A phenylalanine in a loop sat at the heart of the modelled site, flanked by helices bearing more aromatic side chains and a pair of glutamates. It belonged to the target, a sporulation initiation factor Spo0A C-terminal domain-containing protein from Oscillospiraceae. All structures and binding effects here were computed, and none was tested experimentally.

Target sequence: MDVTCEIEKNRQAEVVLACLGIARRYQGWRYIKTALEWALAGWEPDREVFIRLGVTYRVSAASVKQSVSRALWQARVHRPEELAYMTFYVDGTPNRTRRQLCALCTWLRAFEPVCVGNGVFRWRLRE

Starting antibody Fv: VH: EVQLVESGGGLVQPGGSLRLSCAASGYTFLYYWMHWVRQAPGKGLEWVGYNVAVSGATNYNEKFKGRFTISSDKSKNTAYLQMNSLRAEDTAVYYCSRRDFFDYRDYWGQGTLVTVSS VL: DIQMTQSPSSLSASVGDRVTITCRASQAINNRLAWYQQKPGKAPKLLIYSASSLQTGVPSRFSGSGSGTDFTLTISSLQPEDFATYYCQEHYLGILTFGQGTKVEIK

Predicted complex (target, then binder):
Amino acid sequence: MDVTCEIEKNRQAEVVLACLGIARRYQGWRYIKTALEWALAGWEPDREVFIRLGVTYRVSAASVKQSVSRALWQARVHRPEELAYMTFYVDGTPNRTRRQLCALCTWLRAFEPVCVGNGVFRWRLRE
Amino acid sequence: EVQLVESGGGLVQPGGSLRLSCAASGYTFLYYWMHWVRQAPGKGLEWVGYNVAVSGATNYNEKFKGRFTISSDKSKNTAYLQMNSLRAEDTAVYYCSRRDFFDYRDYWGQGTLVTVSS
Amino acid sequence: DIQMTQSPSSLSASVGDRVTITCRASQAINNRLAWYQQKPGKAPKLLIYSASSLQTGVPSRFSGSGSGTDFTLTISSLQPEDFATYYCQEHYLGILTFGQGTKVEIK
């Protein structure tokens, strides 16, 4: 009875954002989605993530960091368990916003989402 | 298949130290939370703490802070519980446990007995 | 600082009885509650997660209900293999808090 289906790779970044409850209206939604898509395409997350996003979107790295911080704060308020688990509990550390974004990238490189019906997702190790 | 095997239990005198190991196999140890839970003879379950290997994140039941240290060795797929300044009330079976947040699979070792007595 | 209080501490029942065990949280915990079964000499086994969701391989005679602060585990028709100790467990951000346990014994 437990029917699972695979989710296309090009939708998987959006599944992360949905699990975190981050709304599309947040500018940080686009930045997080882009970083996750880069990670799936082979990018190793690093300290320069906000600079890369700033170049891509023609805004300052500080503006990117602020927008991502607001979006992740929404996730912390509304989906604290999901955020904690998917970021390997790096909350409360120096450089929290960057480390959380990089941890989400690490999560999606390691785990793929599987739909199990009724809008519910499970996560399994890739391969 | 996922297997968790605790080891390192035994008899130790009050004030002594002991290190427990939890050897994990059948999954990628790096990405999962590993909990330590203990049970004194005839008593209930008590959470000791956790470690997440990839981030190094740890947390402890406040009761044990300062005496117990949880760690892991990624290269050996092994979690550790270092217990210092042991007391008679630390006598218990110690379990390691992994329950996945998203798929709710539940994995426990068989436990290892620690006896603190003169 | 959440405390989980189970009741009763123990009960005696016959095969076929309906058994109800309750768990009360000291503050609201939404559905962050699990039920475990433990037999002597064995590790605990997860029965119910998220207050009411049945774990794979657990018989349908087990059910969980409740939300907020008051939770119930029900065994609709007790079987010989169900004589065990049952624990509720709250979880939040990796911290686990167990109830004291309820021992279900043969009458």

Binder residues carry the label VH or VL, and unlabelled residues are the target's. Numbering is sequential along each chain.

At the start, VH Val52, VH Val54 and VH Ser55 gathered around that phenylalanine, Phe88, while VH Tyr31 lay against Phe88, Ala110, Phe111 and Leu125. VH Phe101 and VH Phe102 covered the helix around Tyr85, and CDR-L3 met Glu81.

## Candidate 1: Charges in CDR-H1

The substitutions were VH Thr28→Glu and VH Tyr31→Arg, and the predicted hold on the target was far looser. The threonine had rested on Leu125, and the tyrosine on the hydrophobic patch around Phe111. The variant could not be placed reliably, but charged side chains plausibly suited that surface poorly.

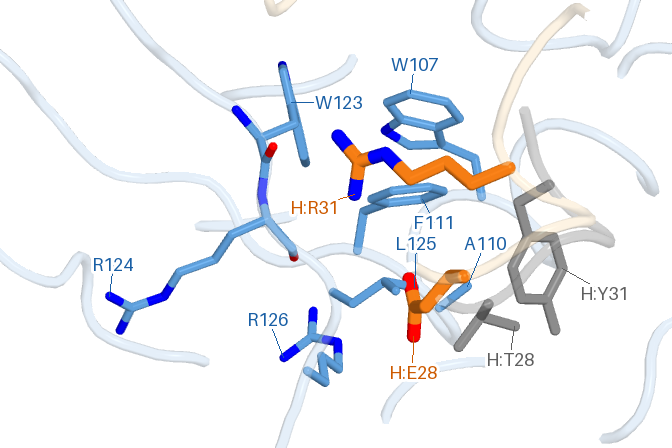
VH Tyr31→Arg and VH Thr28→Glu are laid onto the earlier pose, with old side chains gray, new ones orange, and target residues including Phe111 and Leu125 blue. Here and below, any dashes link polar atoms that lie close in one sampled model; some don't hold up in repeat predictions, and the text doesn't count them.

## Candidate 2: Three aromatic positions

Once VH Tyr31→Arg, VH Phe101→Leu and VL Tyr92→Asp were made, the binder was predicted to grip far more loosely than the running best. Rings that had touched the Phe111 patch, Tyr85 and Glu81 vanished together, and no dependable pose emerged. Aspartate may also have repelled Glu81, though the effects could not be separated.

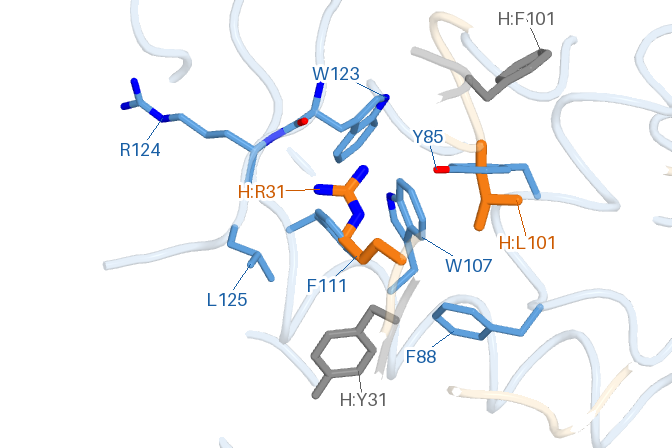
VH Tyr31→Arg and VH Phe101→Leu are overlaid on the earlier pose near Tyr85, Phe88 and Phe111.

## Candidate 3: Two hydrogen-bonding positions

Applied to this binder, VH Ser55→Trp and VL Leu93→His were predicted to be highly detrimental to binding. The serine had hydrogen-bonded to the backbone of Phe88, and the leucine's backbone to Glu81. Tryptophan could hardly mimic a small hydroxyl group, but the variant's placement was too uncertain to confirm that explanation.

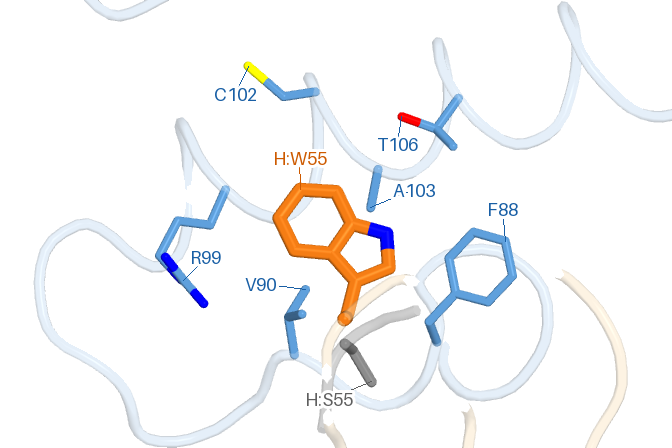
VH Ser55→Trp is shown with Phe88, Val90 and Thr106.

## Candidate 4: Polar side chains in CDR-H3

Against the target, the variant with VH Phe101→Thr and VH Asp103→Gln performed worse in the model than the running best. The phenylalanine had lain along Glu81, Glu82 and Tyr85, while the aspartate had grazed Arg122 and Trp123. Neither replacement kept a lasting contact, and a new salt bridge from VL Arg32 to Glu81 apparently could not compensate.

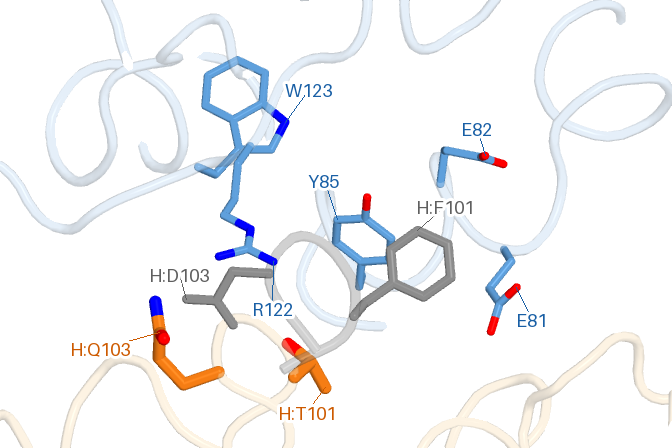
VH Phe101→Thr and VH Asp103→Gln appear with Glu81, Glu82, Tyr85, Arg122 and Trp123.

## Candidate 5: Histidine in CDR-L3

Given VL Leu93→His alone, the variant was expected to fall far short of the running best in binding. Histidine kept the backbone hydrogen bond to Glu81, but leaned on Pro80 where leucine had leaned on Glu81. VL Arg32 also gained a salt bridge to Glu82. Since these polar links did not rescue the variant, the fit of the leucine side chain probably mattered.

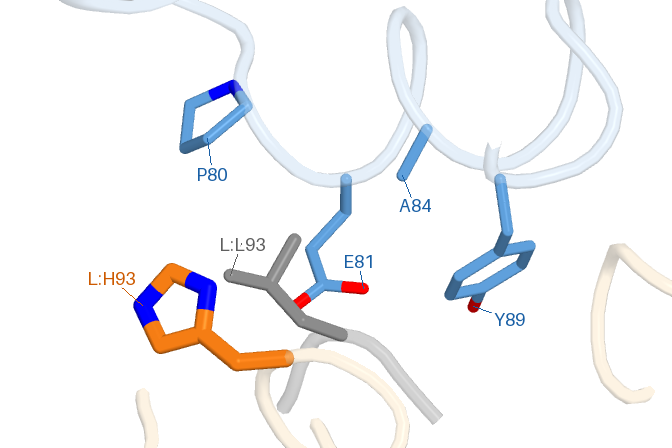
VL Leu93→His is drawn beside Pro80, Glu81, Ala84 and Tyr89.

## Candidate 6: Alanine in CDR-H2

The substitution was VH Val54→Ala, and the computed hold was far looser. Alanine still touched Phe88, as valine had, but offered the ring less nonpolar surface. Elsewhere, VH Phe102 lost its contact with Tyr85, suggesting that a small trim could disturb the seating of another loop.

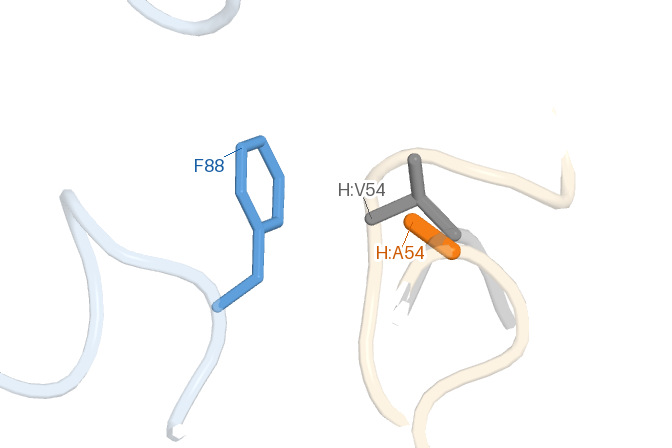
VH Val54→Ala is shown next to Phe88.

## Candidate 7: Serine and aspartate in CDR-H1

With VH Thr28→Ser and VH Tyr32→Asp in place, the binder was predicted to grip more loosely than the running best. Their respective contacts with Leu125 and Phe111 disappeared, although VL Arg32 gained a salt bridge to Glu81. The smaller, more polar replacements presumably could not cover those hydrophobic residues.

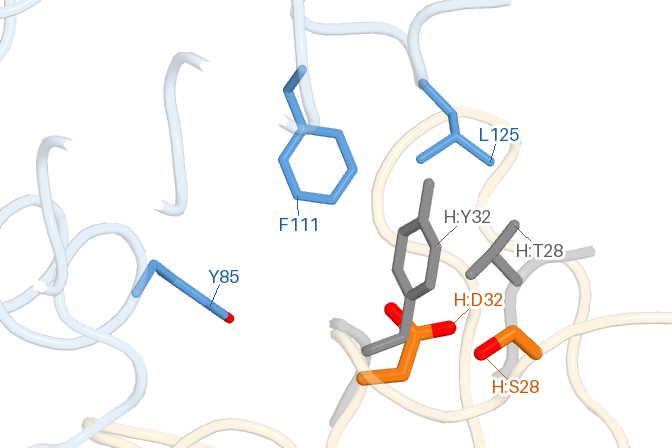
VH Tyr32→Asp and VH Thr28→Ser appear with Tyr85, Phe111 and Leu125.

## Candidate 8: CDR-H1 and CDR-H3 together

Applied together, VH Thr28→Pro, VH Tyr31→Asn and VH Phe101→Trp were predicted to harm binding severely. The original residues had spanned the site from Leu125 to Glu81, and the variant had no trustworthy pose. A constrained backbone, a missing ring and an oversized ring were all possible causes.

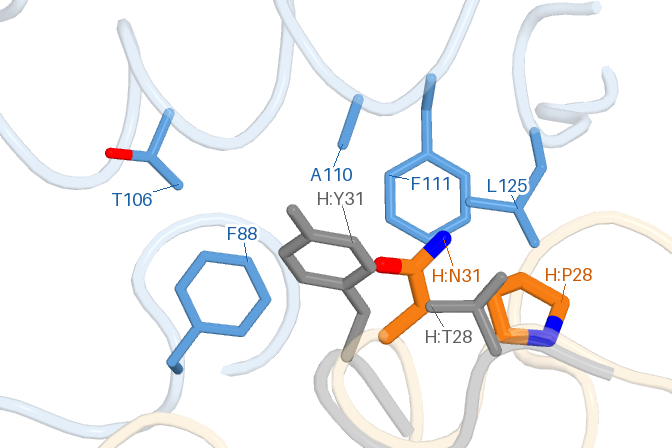
VH Tyr31→Asn and VH Thr28→Pro are superimposed on the earlier pose near Phe88, Phe111 and Leu125.

## Candidate 9: Across the VH loops

The variant with VH Thr28→Lys, VH Ser55→Pro and VH Phe102→Leu was modelled as performing far worse against the target than the running best. Its new contacts could not be read with confidence. Leucine may have underfilled the phenylalanine's place among Met86, Trp107 and Trp123, while proline lacked serine's ability to donate a hydrogen bond to Phe88.

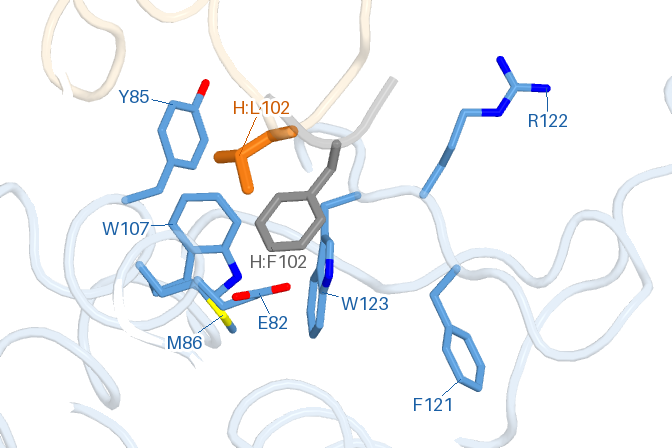
VH Phe102→Leu is laid onto the earlier pose among Tyr85, Met86, Trp107 and Trp123.

## Candidate 10: Charge and polarity in VH

Given VH Tyr31→Arg, VH Val54→Ser and VH Arg105→Glu, binding was expected to fall far below that of the running best. The tyrosine and valine had both touched Phe88, whereas VH Arg105 had no stable target contact. No reliable complex emerged, so the loss of nonpolar cover on Phe88 remained only one possible reason.

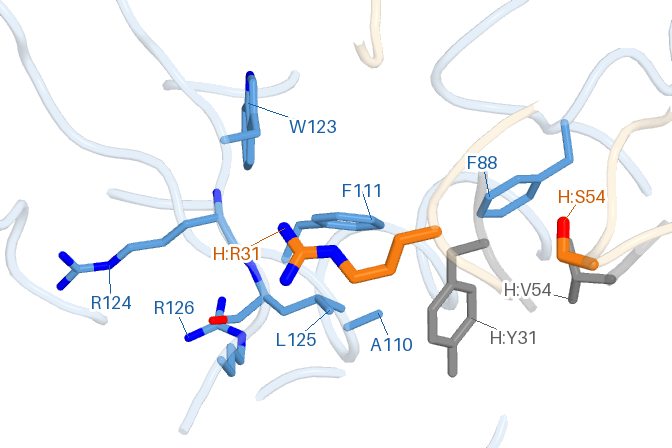
VH Tyr31→Arg and VH Val54→Ser are overlaid on the earlier pose beside Phe88, Phe111 and Leu125.

## Candidate 11: Rings in CDR-H2 and CDR-L3

The substitutions were VH Val54→Tyr and VL His91→Phe, and the predicted hold was tighter. Tyrosine kept the Phe88 contact and reached on to Val90, Ala103 and Thr106, while VH Ser55 moved its packing from Phe88 to Val90. VL position 91 only brushed Glu81, before and after. The tyrosine's wider reach offered an explanation, but neither substitution was tested alone. This variant replaced the starting design as the running best.

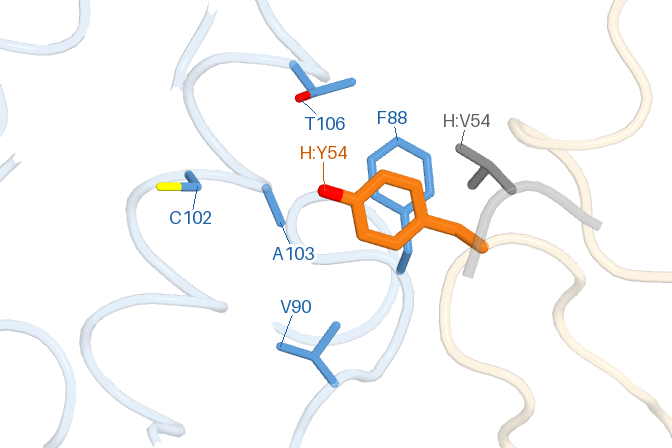
VH Val54→Tyr is shown with Phe88, Val90, Ala103 and Thr106.

## Candidate 12: Arginine in CDR-L3

Once VL Tyr92→Arg was made, the binder was predicted to grip more tightly than the running best. Arginine only skimmed Glu81, where tyrosine had packed, so the benefit may have come from longer-range attraction to the acidic helix. VH Phe101 and VH Phe102 also gained contact with Glu82, and VH Trp33 with Tyr85, though VH Phe102 lost contact with Phe111. The substitution was carried forward.

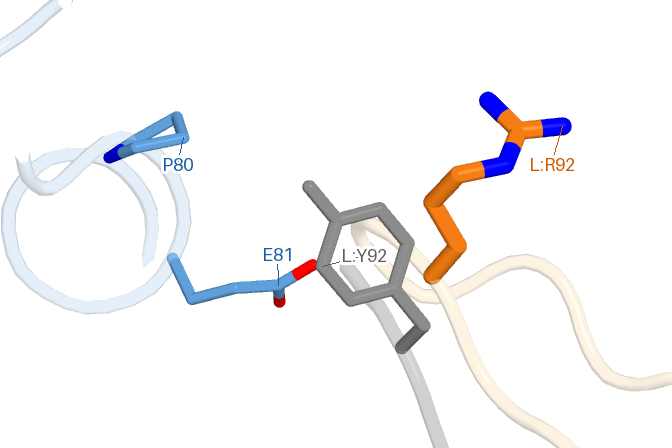
VL Tyr92→Arg is drawn beside Pro80 and Glu81.

## Candidate 13: Tyrosines in new positions

Applied to the updated binder, VH Tyr54→Asn, VH Ser55→Tyr and VH Asp103→Tyr were predicted to be strongly detrimental to binding. VH Asn54 scarcely reached Phe88 and Thr106. VH Tyr55 covered Phe88, Val90 and Ala103 and hydrogen-bonded to Thr106, but the bond to the Phe88 backbone was gone. VH Tyr103 met Arg124 and bonded to the Leu125 backbone.

Meanwhile, VH Phe101 left Glu81 and Glu82, and VH Trp33 left Ala84. The new contacts seemingly came at the expense of more valuable ones.

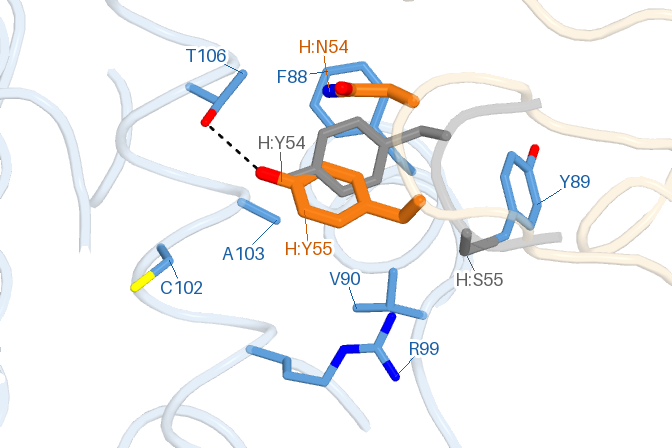
VH Ser55→Tyr and VH Tyr54→Asn appear with Phe88, Val90, Ala103 and Thr106.

## Candidate 14: CDR-H2 and CDR-H3 together

Given VH Tyr54→Val, VH Arg99→Tyr and VH Asp103→Asn, the variant was expected to surpass the running best in binding. The restored valine touched only Phe88, but VH Trp33 gained Phe88 and Val90, and VH Ser55 shifted its packing back to Phe88. VH Tyr99 grazed Tyr85, whereas the arginine had made no lasting contact.

Where aspartate had merely brushed the target's strand, VH Asn103 formed backbone-mediated hydrogen bonds with Arg122 and Trp123. An amide can donate hydrogen bonds that a carboxylate cannot, which may have helped, though no substitution was isolated. All three were kept.

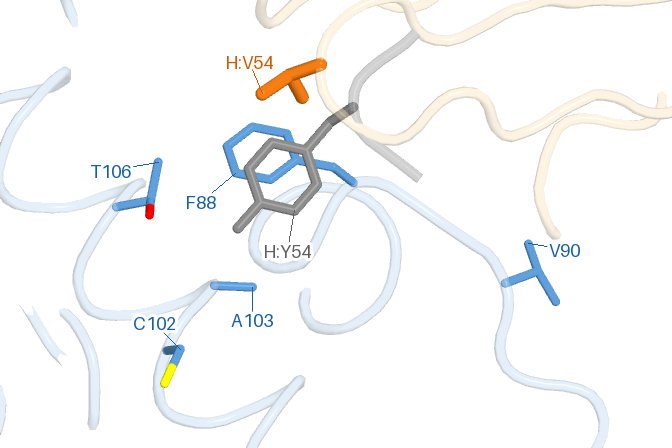
VH Tyr54→Val is shown with Phe88, Val90, Ala103 and Thr106.

## Candidate 15: Two aromatic positions in VH

The substitutions were VH Tyr31→Asn and VH Phe101→Leu, and the modelled hold was far looser. Asparagine gave up Phe88 and Ala110 and hardly reached Phe111 and Leu125. Leucine kept Tyr85 but lost the glutamates. The binder shifted, bringing VH Tyr50 onto Tyr89 while VH Tyr32 left Phe111 and VH Trp33 left Ala84 and Val90. One or both rings probably helped set its orientation.

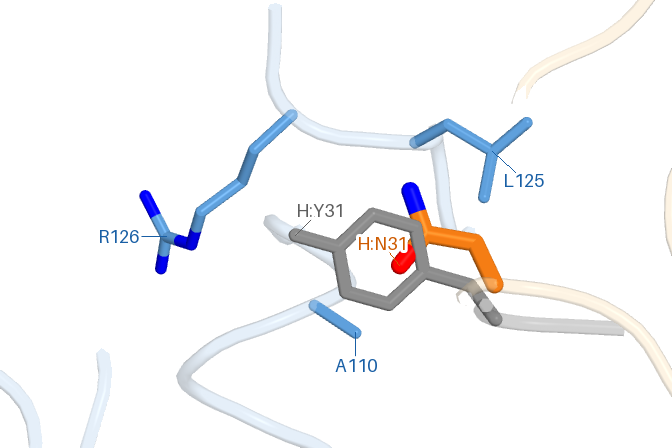
VH Tyr31→Asn appears near Ala110, Leu125 and Arg126, with the old binder laid onto the new pose.

## Candidate 16: The base of CDR-H3

After VH Arg105→Ile, the binder was predicted to grip far more loosely than the running best. The arginine had no consistent target contact and the variant could not be placed reliably, so contacts did not explain the result. The arginine might have supported the shape of CDR-H3.

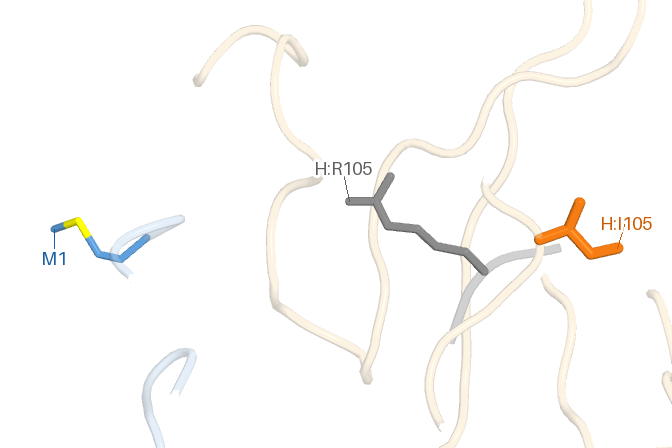
VH Arg105→Ile is drawn with the target's Met1.

## The resulting design

Candidate 14 was the best overall, with a confidently modelled interface and far better predicted binding than the start. It carried VH Arg99→Tyr, VH Asp103→Asn, VL His91→Phe and VL Tyr92→Arg, with VH position 54 back at its original valine.

Final sequences: VH: EVQLVESGGGLVQPGGSLRLSCAASGYTFLYYWMHWVRQAPGKGLEWVGYNVAVSGATNYNEKFKGRFTISSDKSKNTAYLQMNSLRAEDTAVYYCSRYDFFNYRDYWGQGTLVTVSS VL: DIQMTQSPSSLSASVGDRVTITCRASQAINNRLAWYQQKPGKAPKLLIYSASSLQTGVPSRFSGSGSGTDFTLTISSLQPEDFATYYCQEFRLGILTFGQGTKVEIK

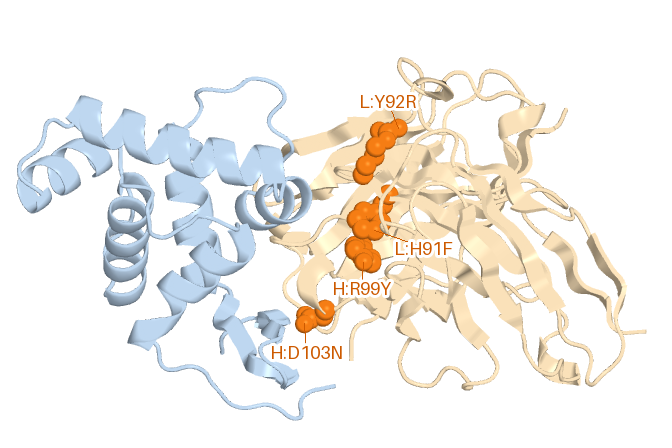
The whole final complex shows the target in pale blue, the binder in pale orange, and side chains that differ from the start as orange spheres.

For this target, the predictions favored aromatic cover over the hydrophobic surface: VH Tyr31 and VH Tyr32 at Phe111, VH Trp33 from Ala84 to Val90, VH Phe101 along the acidic helix, and VH Phe102 among Met86, Trp107 and Trp123. Evidence for these rings came from contacts and combined substitutions. Around Phe88, the predictions favored valine or tyrosine at VH 54 beside a small hydrogen-bonding serine at VH 55. Near Glu81, they favored leucine at VL 93 and a positive arginine at VL 92. An amide at VH 103 facing the strand, and rings at VH 99 and VL 91, were supported only in combination.

The predictions argued against alanine at VH 54, histidine at VL 93 and isoleucine at VH 105, even though the arginine there lay outside the interface. They also disfavored every combination that replaced a target-facing VH ring in CDR-H1 or CDR-H3 with a smaller or charged side chain, even when a new salt bridge appeared elsewhere.